The target is the Fur-regulated basic protein FbpA from Cytobacillus horneckiae, or possibly one domain of it. The site is a largely helical surface where leucines, isoleucines and aromatic rings lie among acidic side chains, bordered by loops near the ends of the chain.

Target sequence: MLNRSEKRLIIHDLLYLKNLKSRLPYGSKEKIDTLNEEISFIENIIQLHNMTQKEIQGYISFLQSNQNREYYYE

The starting design is a minibinder of 83 residues: SLGLSPEERREMMNAIGSEEAEIQMRLNRAQIVDVLMEISDDMSDEEKDRVVREKLAKYRAMTREEKIEAAKEDPEEYLARAQ

Predicted structure:
Amino acid sequence: MLNRSEKRLIIHDLLYLKNLKSRLPYGSKEKIDTLNEEISFIENIIQLHNMTQKEIQGYISFLQSNQNREYYYE
Amino acid sequence: SLGLSPEERREMMNAIGSEEAEIQMRLNRAQIVDVLMEISDDMSDEEKDRVVREKLAKYRAMTREEKIEAAKEDPEEYLARAQ
């Protein structure tokens, strides 16, 4: 079972990828497809370890509110 | 200095950000796999936290060349072992 630190690492990477995707300009289809593949890999890990949507949203809210600079903060 | 059009500036920013972003996102993936392959259910929370901190420090200390090499890791080995 994943602990809190492991879950934070995984969700932090998910947020990083989604943030990067949102910054890409229109017409960046190859880059968007690559990002979607990486997002799918992380989502598969989340599913394999049975993280619920409520739990995932909790980690997202925590990370966005505290802006964890140690995990790829801009 | 002031000679770049908005279109040229956008293309330059996209190329730079895209290359470094691709390295970093695959590095992040490699880091997660590295953590998950070392962690076991028998470890205490403190041991798991230590592994995460050590891997974060390891990957943060890498040179660009080391990052490119680490980014080549195939995650399918992890998925097979996790079964």
């Amino acid at each position: 079972m994943l602990n809190r630190s492991e879950k934070r690492l995984i969700i932090h990477d998910l947020l990083y990828l989604k943030n990067l995707k949102s910054r890409l300009p229109y017409g960046s289809k190859e880059k968007i497809d690559t990002l979607n593949e990486e997002i799918s890999f992380i989502e598969n890990i989340i599913q394999l370890h049975n993280m619920t949507q409520k739990e995932i949203q909790g980690y997202i809210s925590f990370l966005q509110s505290n802006q964890n600079r140690e995990y790829y903060y801009e | 200095s002031l000679g770049l059009s908005p279109e040229e500036r956008r293309e330059m920013m996209n190329a730079i950000g895209s290359e470094e972003a691709e390295i970093q996102m695959r590095l992040n993936r490699a880091q997660i796999v590295d953590v998950l392959m070392e962690i076991s259910d028998d470890m205490s929370d403190e041991e798991k936290d230590r592994v995460v901190r050590e891997k974060l420090a390891k990957y943060r200390a890498m040179t660009r060349e080391e990052k490119i090499e680490a980014a080549k890791e195939d995650p399918e080995e992890y998925l097979a072992r996790a079964q």

Its first helix lies along the target, while its second sits by the target's N-terminus. Each candidate makes one mutation in the parent, the best design so far. Plausible as they may look, all structures and binding effects here are computed, not measured.

## Candidate 1: K48W

Lys48, in the binder's second helix, hydrogen-bonds to the backbone of target Met1 and rests against Asn3. With K48W introduced, predicted affinity falls sharply. The complex has no reliable modelled arrangement, perhaps because a rigid ring cannot follow lysine's path to that backbone.

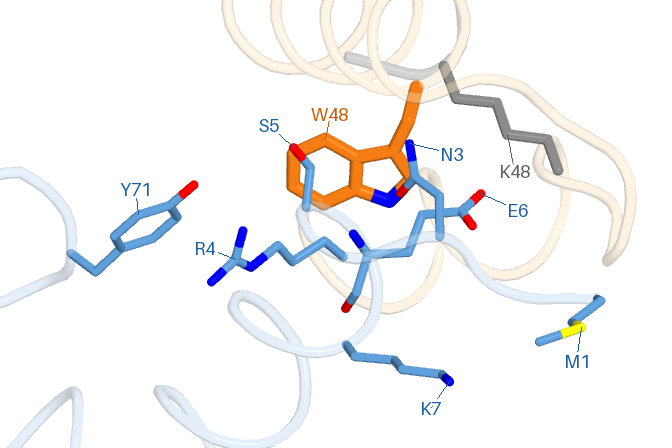
K48W overlaid on the parent's pose near target Met1, Asn3 and Glu6, with the old side chain gray, the new one orange and target residues blue. In every panel, a dashed line is a polar contact in that particular model; a bond that most other predictions lack is treated as absent in the text.

## Candidate 2: V33S

Val33, in the first helix, sits against target Phe41. V33S presumably makes the binder far inferior to the parent, and its position on the target becomes uncertain. A small, polar serine is probably a poor substitute for valine's hydrophobic surface beside an aromatic ring.

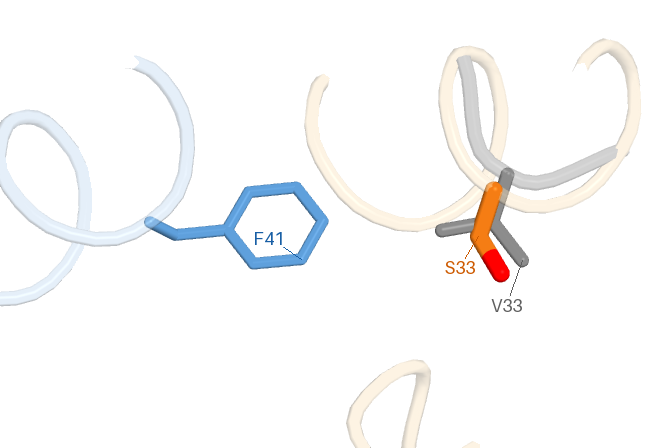
V33S beside target Phe41.

## Candidate 3: Q24H

Gln24, also in the first helix, leans on target Tyr16. The predicted outcome of Q24H is a loss of affinity. Histidine keeps that contact and adds packing and a backbone hydrogen bond with target Tyr73. The binder shifts, bringing its Met12 against target Tyr16 and Leu20, and its Lys48 against Glu6. The extra contacts may come at the price of a poorer overall fit.

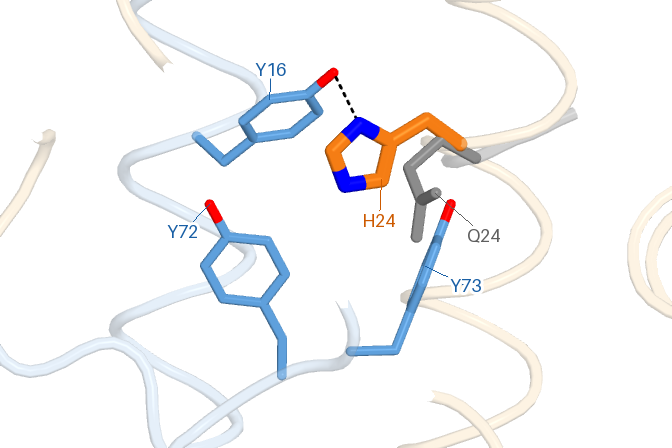
Q24H with target Tyr16, Tyr72 and Tyr73.

## Candidate 4: Q24D

Q24D replaces the same glutamine beside target Tyr16 with aspartate. The complex is expected to form far less readily, and no convincing pose emerges. Aspartate is shorter and charged. Taken with histidine, it suggests that this spot prefers glutamine's flexible, neutral reach.

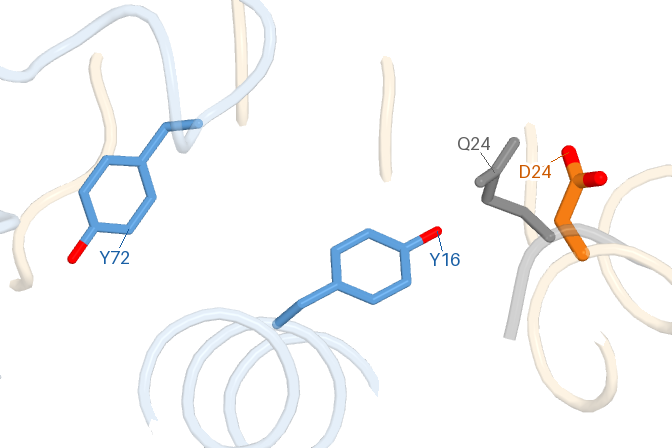
Q24D with target Tyr16 and Tyr72.

## Candidate 5: G17M

Gly17, in the first helix, has no lasting contact with the target. The predicted effect of G17M on binding is an improvement, and this candidate becomes the parent. Methionine reaches target Leu20 and Leu24, while binder Lys48 and Val52 pick up contacts with Glu6. It probably covers hydrophobic surface that glycine left bare, and may also steady the helix.

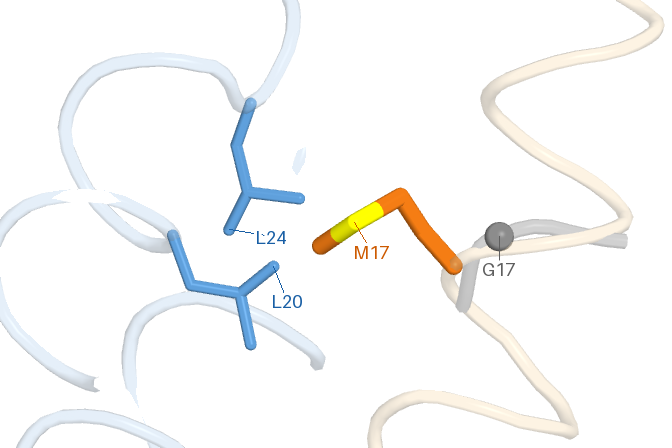
G17M with target Leu20 and Leu24.

## Candidate 6: I39L

Ile39, in the loop after the first helix, touches target Glu6. Given I39L, the binder is predicted to bind about as before, so the parent stays. Leucine keeps the contact, although binder Lys48 and Val52 lose theirs with Glu6. Either branched hydrophobic side chain seems adequate.

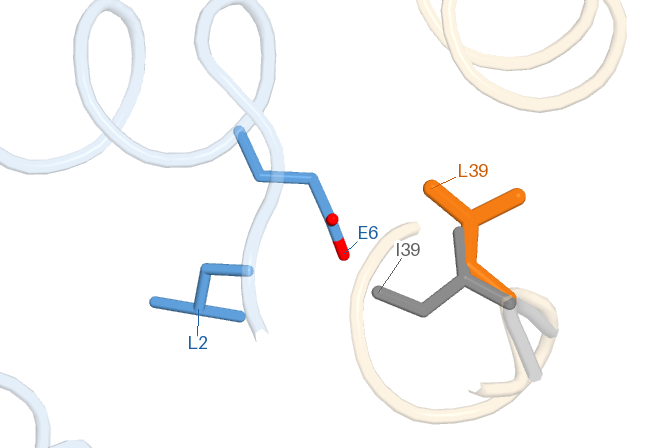
I39L with target Leu2 and Glu6.

## Candidate 7: D45N

Asp45, in the second helix, makes a backbone hydrogen bond with target Asn3. With D45N, predicted affinity holds steady. The bond survives, which suggests that it does not need the negative charge.

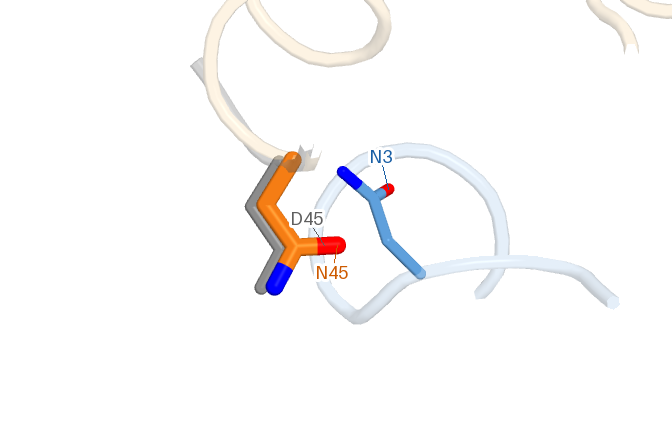
D45N beside target Asn3.

## Candidate 8: D49Y

One turn along, Asp49 hydrogen-bonds to target Asn3 and Ser5. D49Y presumably leaves the binder much weaker than the parent, with no trustworthy placement on the target. A compact carboxylate suits these small polar partners, and tyrosine is probably too large to reproduce its geometry.

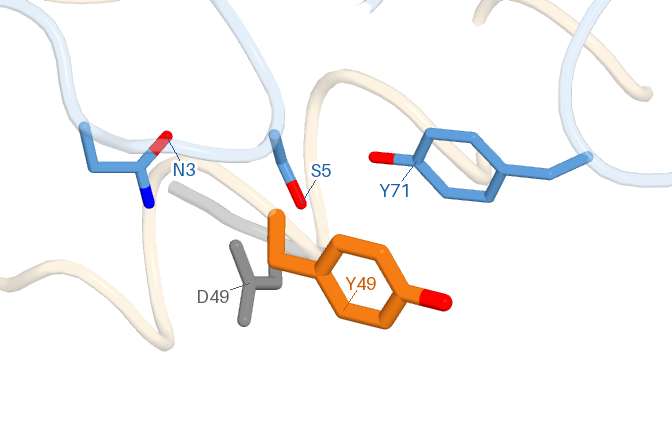
D49Y overlaid on the parent's pose, with target Asn3, Ser5 and Tyr71.

## Candidate 9: V52A

Val52, in the second helix, nestles against target Ser5 and Glu6. For V52A, the prediction is a large loss of affinity. Alanine holds no consistent contact, so trimming the side chain likely leaves a gap. Even polar target residues have carbon atoms for a valine to cover.

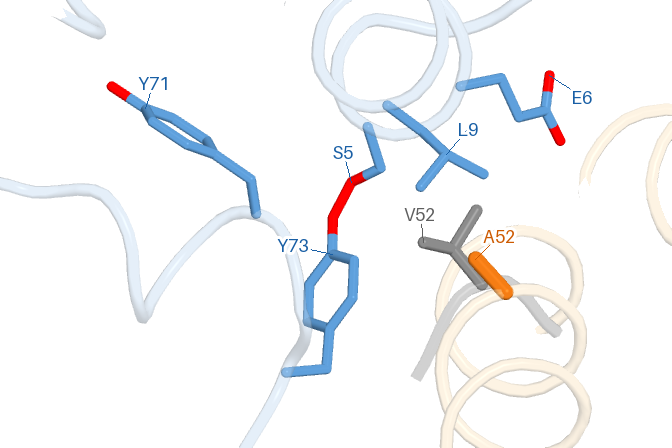
V52A with target Ser5, Glu6, Leu9, Tyr71 and Tyr73.

## Candidate 10: R60K

Arg60, farther along the second helix, only grazes target Glu70 and Glu74. After R60K, the complex is expected to form about as readily. Lysine keeps the positive charge but finds no regular partner, suggesting that the original contacts contribute little.

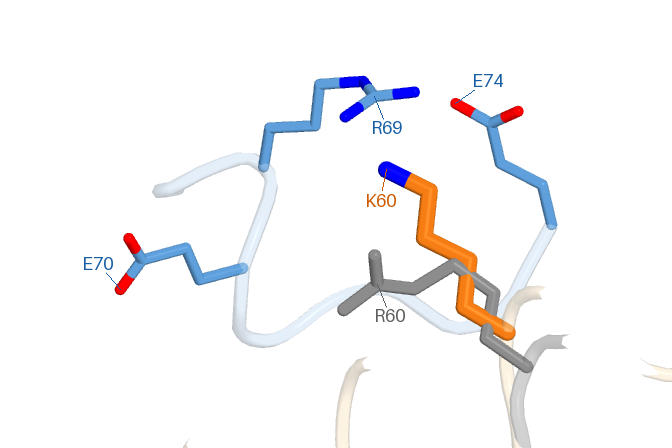
R60K with target Arg69, Glu70 and Glu74.

## Candidate 11: N14L

Asn14, in the first helix, touched target Pro25 at the start but has no stable contact in this parent. The computed effect of N14L on binding is neutral. Leucine also stays clear of the target, which may explain the indifference. Elsewhere, binder Glu22 forms a salt bridge with target Lys31 and binder Met25 meets Thr34, without evident benefit.

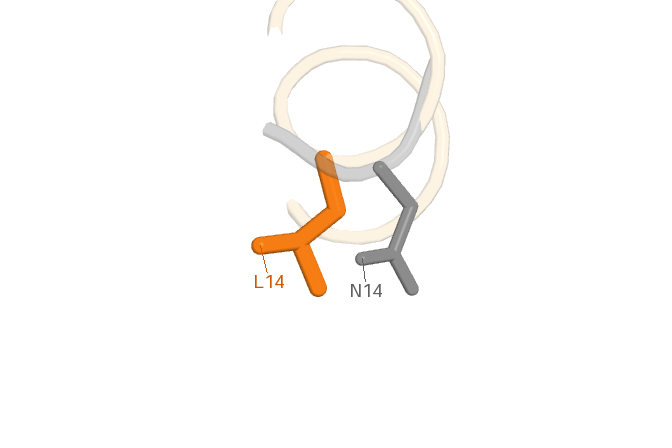
N14L with the old binder overlaid on the new pose and no target residue near enough to draw.

## Candidate 12: Y78R

Tyr78, in the fourth helix, lies against target Ile45. Carrying Y78R, the binder is predicted to bind far less readily, and no dependable pose is found. A long, positively charged side chain may be unwelcome here, though there are no new contacts from which to judge.

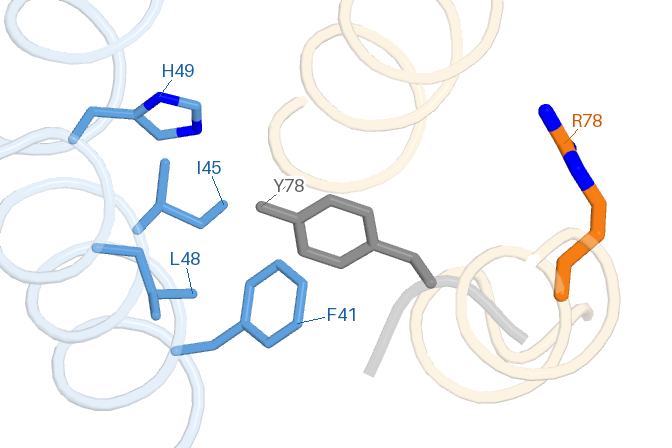
Y78R overlaid on the parent's pose, with target Phe41, Ile45, Leu48 and His49.

## Candidate 13: D45S

D45S returns to the aspartate that shares a backbone hydrogen bond with target Asn3. With serine in place, predicted affinity is essentially unchanged. The bond persists, and binder Ala82 gains a contact with target Leu48. As with asparagine, an interaction involving the backbone appears to leave some freedom in the side chain.

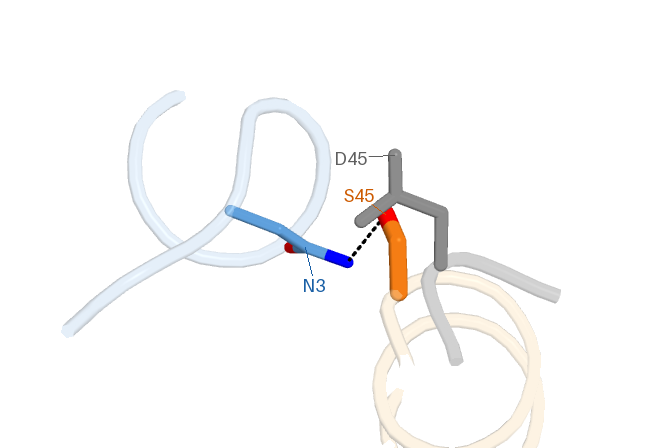
D45S beside target Asn3.

## Candidate 14: Y78F

Y78F removes the hydroxyl from the tyrosine next to target Ile45. This presumably makes the binder inferior to the parent, and phenylalanine does not maintain contact with the target. The polar tip may matter: Tyr78 hydrogen-bonded to target His49 in the starting design, although that bond is not seen in this parent.

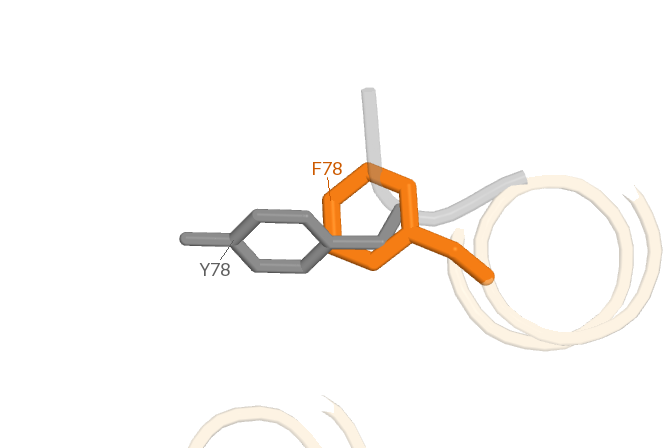
Y78F with the old binder overlaid on the new pose and no target residue near enough to draw.

## Candidate 15: K48Y

Lys48 now touches target Glu6 as well as Asn3, and still bonds to the Met1 backbone. The predicted result of K48Y is a steep loss of affinity, with the binder's placement left in doubt. Like tryptophan, tyrosine lacks the flexibility and positive charge that probably suit this corner.

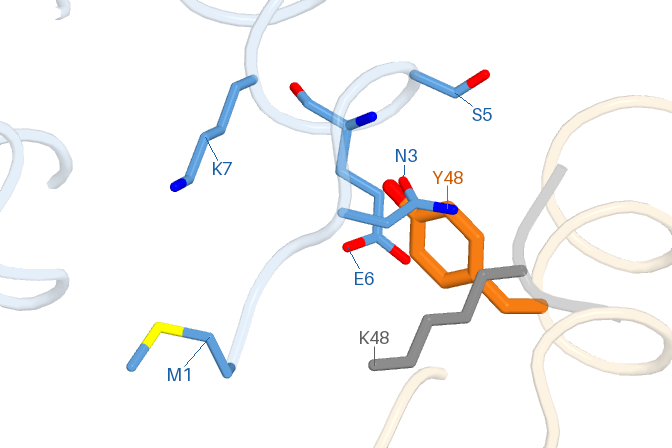
K48Y overlaid on the parent's pose, with target Met1, Asn3, Ser5, Glu6 and Lys7.

## Candidate 16: N14I

N14I revisits Asn14, which has no settled target partner. The complex is expected to form about as readily as the parent's. Isoleucine reaches target Pro25, but this peripheral contact seems to add little, since leucine fared similarly without it.

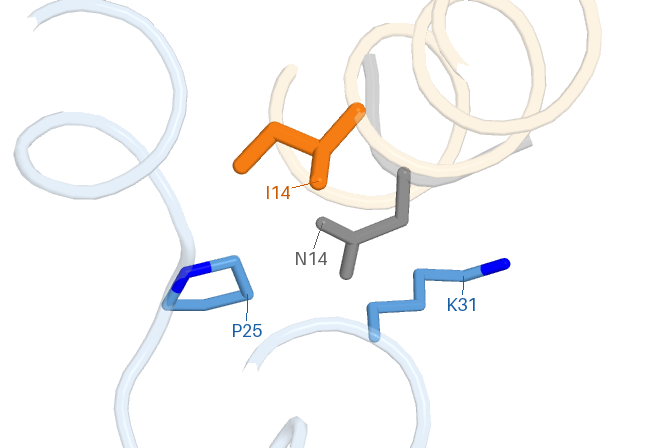
N14I with target Pro25 and Lys31.

## Candidate 17: Y78D

Y78D swaps the ring beside target Ile45 for a small acid. Its predicted effect on binding is neutral, and the parent is kept. Aspartate has no sustained contact, but binder Gln31 meets target Leu9 and binder Arg60 hydrogen-bonds to the backbone of Glu70. These gains might compensate. Still, the contacts do not clearly explain why aspartate is tolerated when phenylalanine and arginine are not.

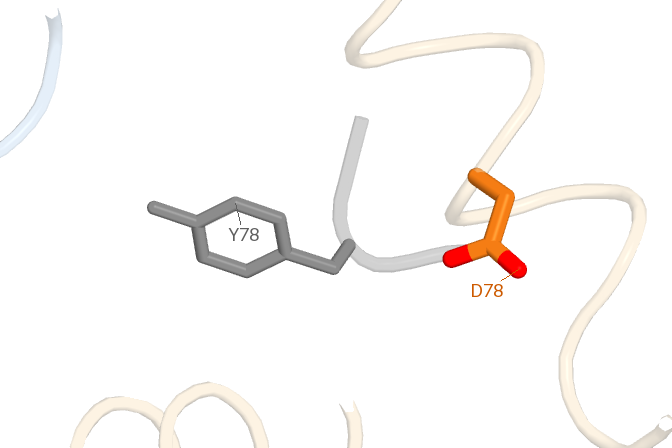
Y78D with the old binder overlaid on the new pose and no target residue near enough to draw.

## Candidate 18: K48R

K48R replaces the lysine that bonds to the backbone of target Met1 and touches Asn3 and Glu6. The binder is now predicted to bind more readily, and it becomes the parent. Arginine keeps the Met1 bond and the Glu6 packing, lets go of Asn3, and adds a salt bridge with Glu6. Binder Leu56 gains target Leu9, while binder Asp41 and Asp45 lose their bonds to Met1 and Asn3. Arginine's broad, charged tip can probably serve backbone and carboxylate together, as neither aromatic replacement could.

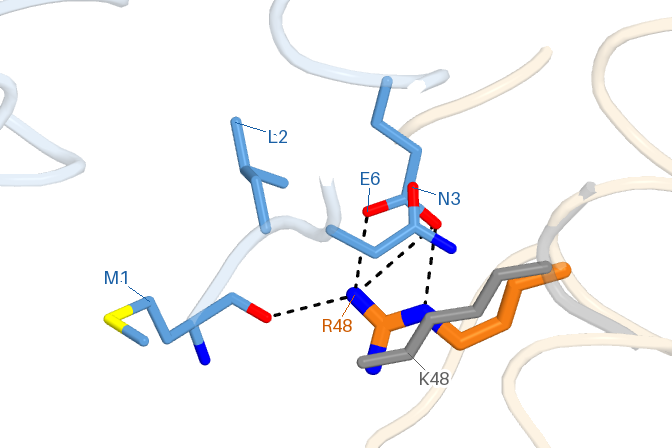
K48R with target Met1, Leu2, Asn3 and Glu6.

## Candidate 19: L56K

Leu56, in the second helix, lies against target Leu9 and Tyr71. With L56K introduced, predicted affinity stays level, and the parent is retained. Lysine loses Tyr71 but keeps Leu9, probably because its carbon chain can partly stand in for leucine.

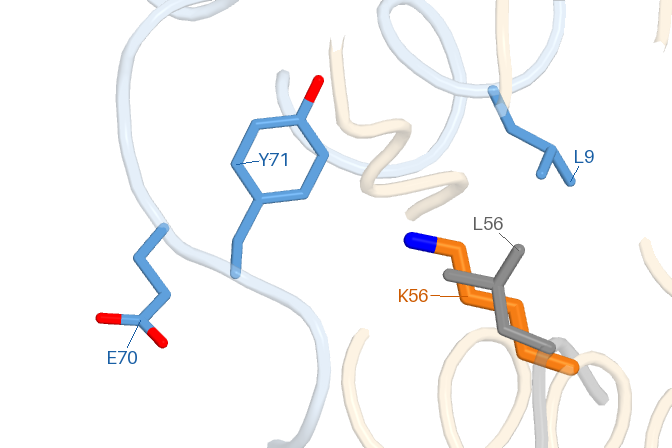
L56K with target Leu9, Glu70 and Tyr71.

## What this target wants

The best design is candidate 18, which carries G17M and K48R: SLGLSPEERREMMNAIMSEEAEIQMRLNRAQIVDVLMEISDDMSDEERDRVVREKLAKYRAMTREEKIEAAKEDPEEYLARAQ

Its predicted binding is far better than the starting design's, and its interface is modelled with confidence.

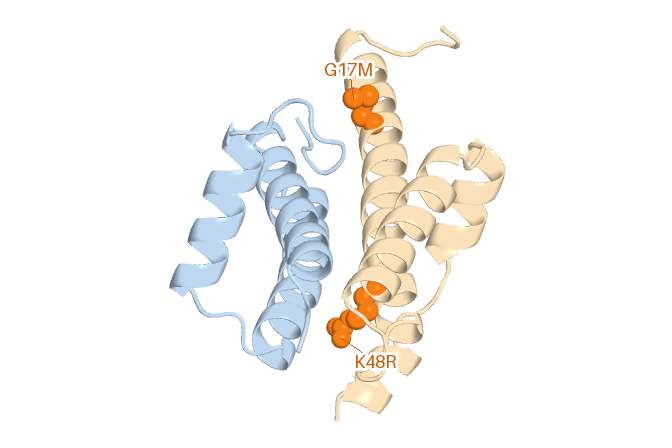
The final complex, with the target pale blue, the binder pale orange and the side chains changed from the start shown as orange spheres.

The predictions favor a largely hydrophobic face on the binder's first helix. Val33 covers target Phe41, and neutral Gln24 meets Tyr16. Methionine is preferred to glycine at position 17, although its leucine contacts are not evident in the final model. Binder Met25, Ile32, Val35 and Leu36 cover more hydrophobic surface, while Asn28 and Arg29 pair with target Asp13 and Glu38, but none of these was varied.

At the target's N-terminus, the predictions favor a long, positive side chain at binder position 48, preferably arginine, to engage Met1 and Glu6. They also favor compact Asp49 for target Asn3 and Ser5, and the bulk of Val52 against Glu6. Tyr78, which bonds to target His49 in the final model, is reasonable to keep, though aspartate does about as well. Binder positions 14, 39, 45, 56 and 60 tolerate the substitutions tried.

The changes to avoid, on these predictions, are aromatic rings at 48, tyrosine at 49, smaller side chains at 33 or 52, histidine or aspartate at 24, and arginine or phenylalanine at 78.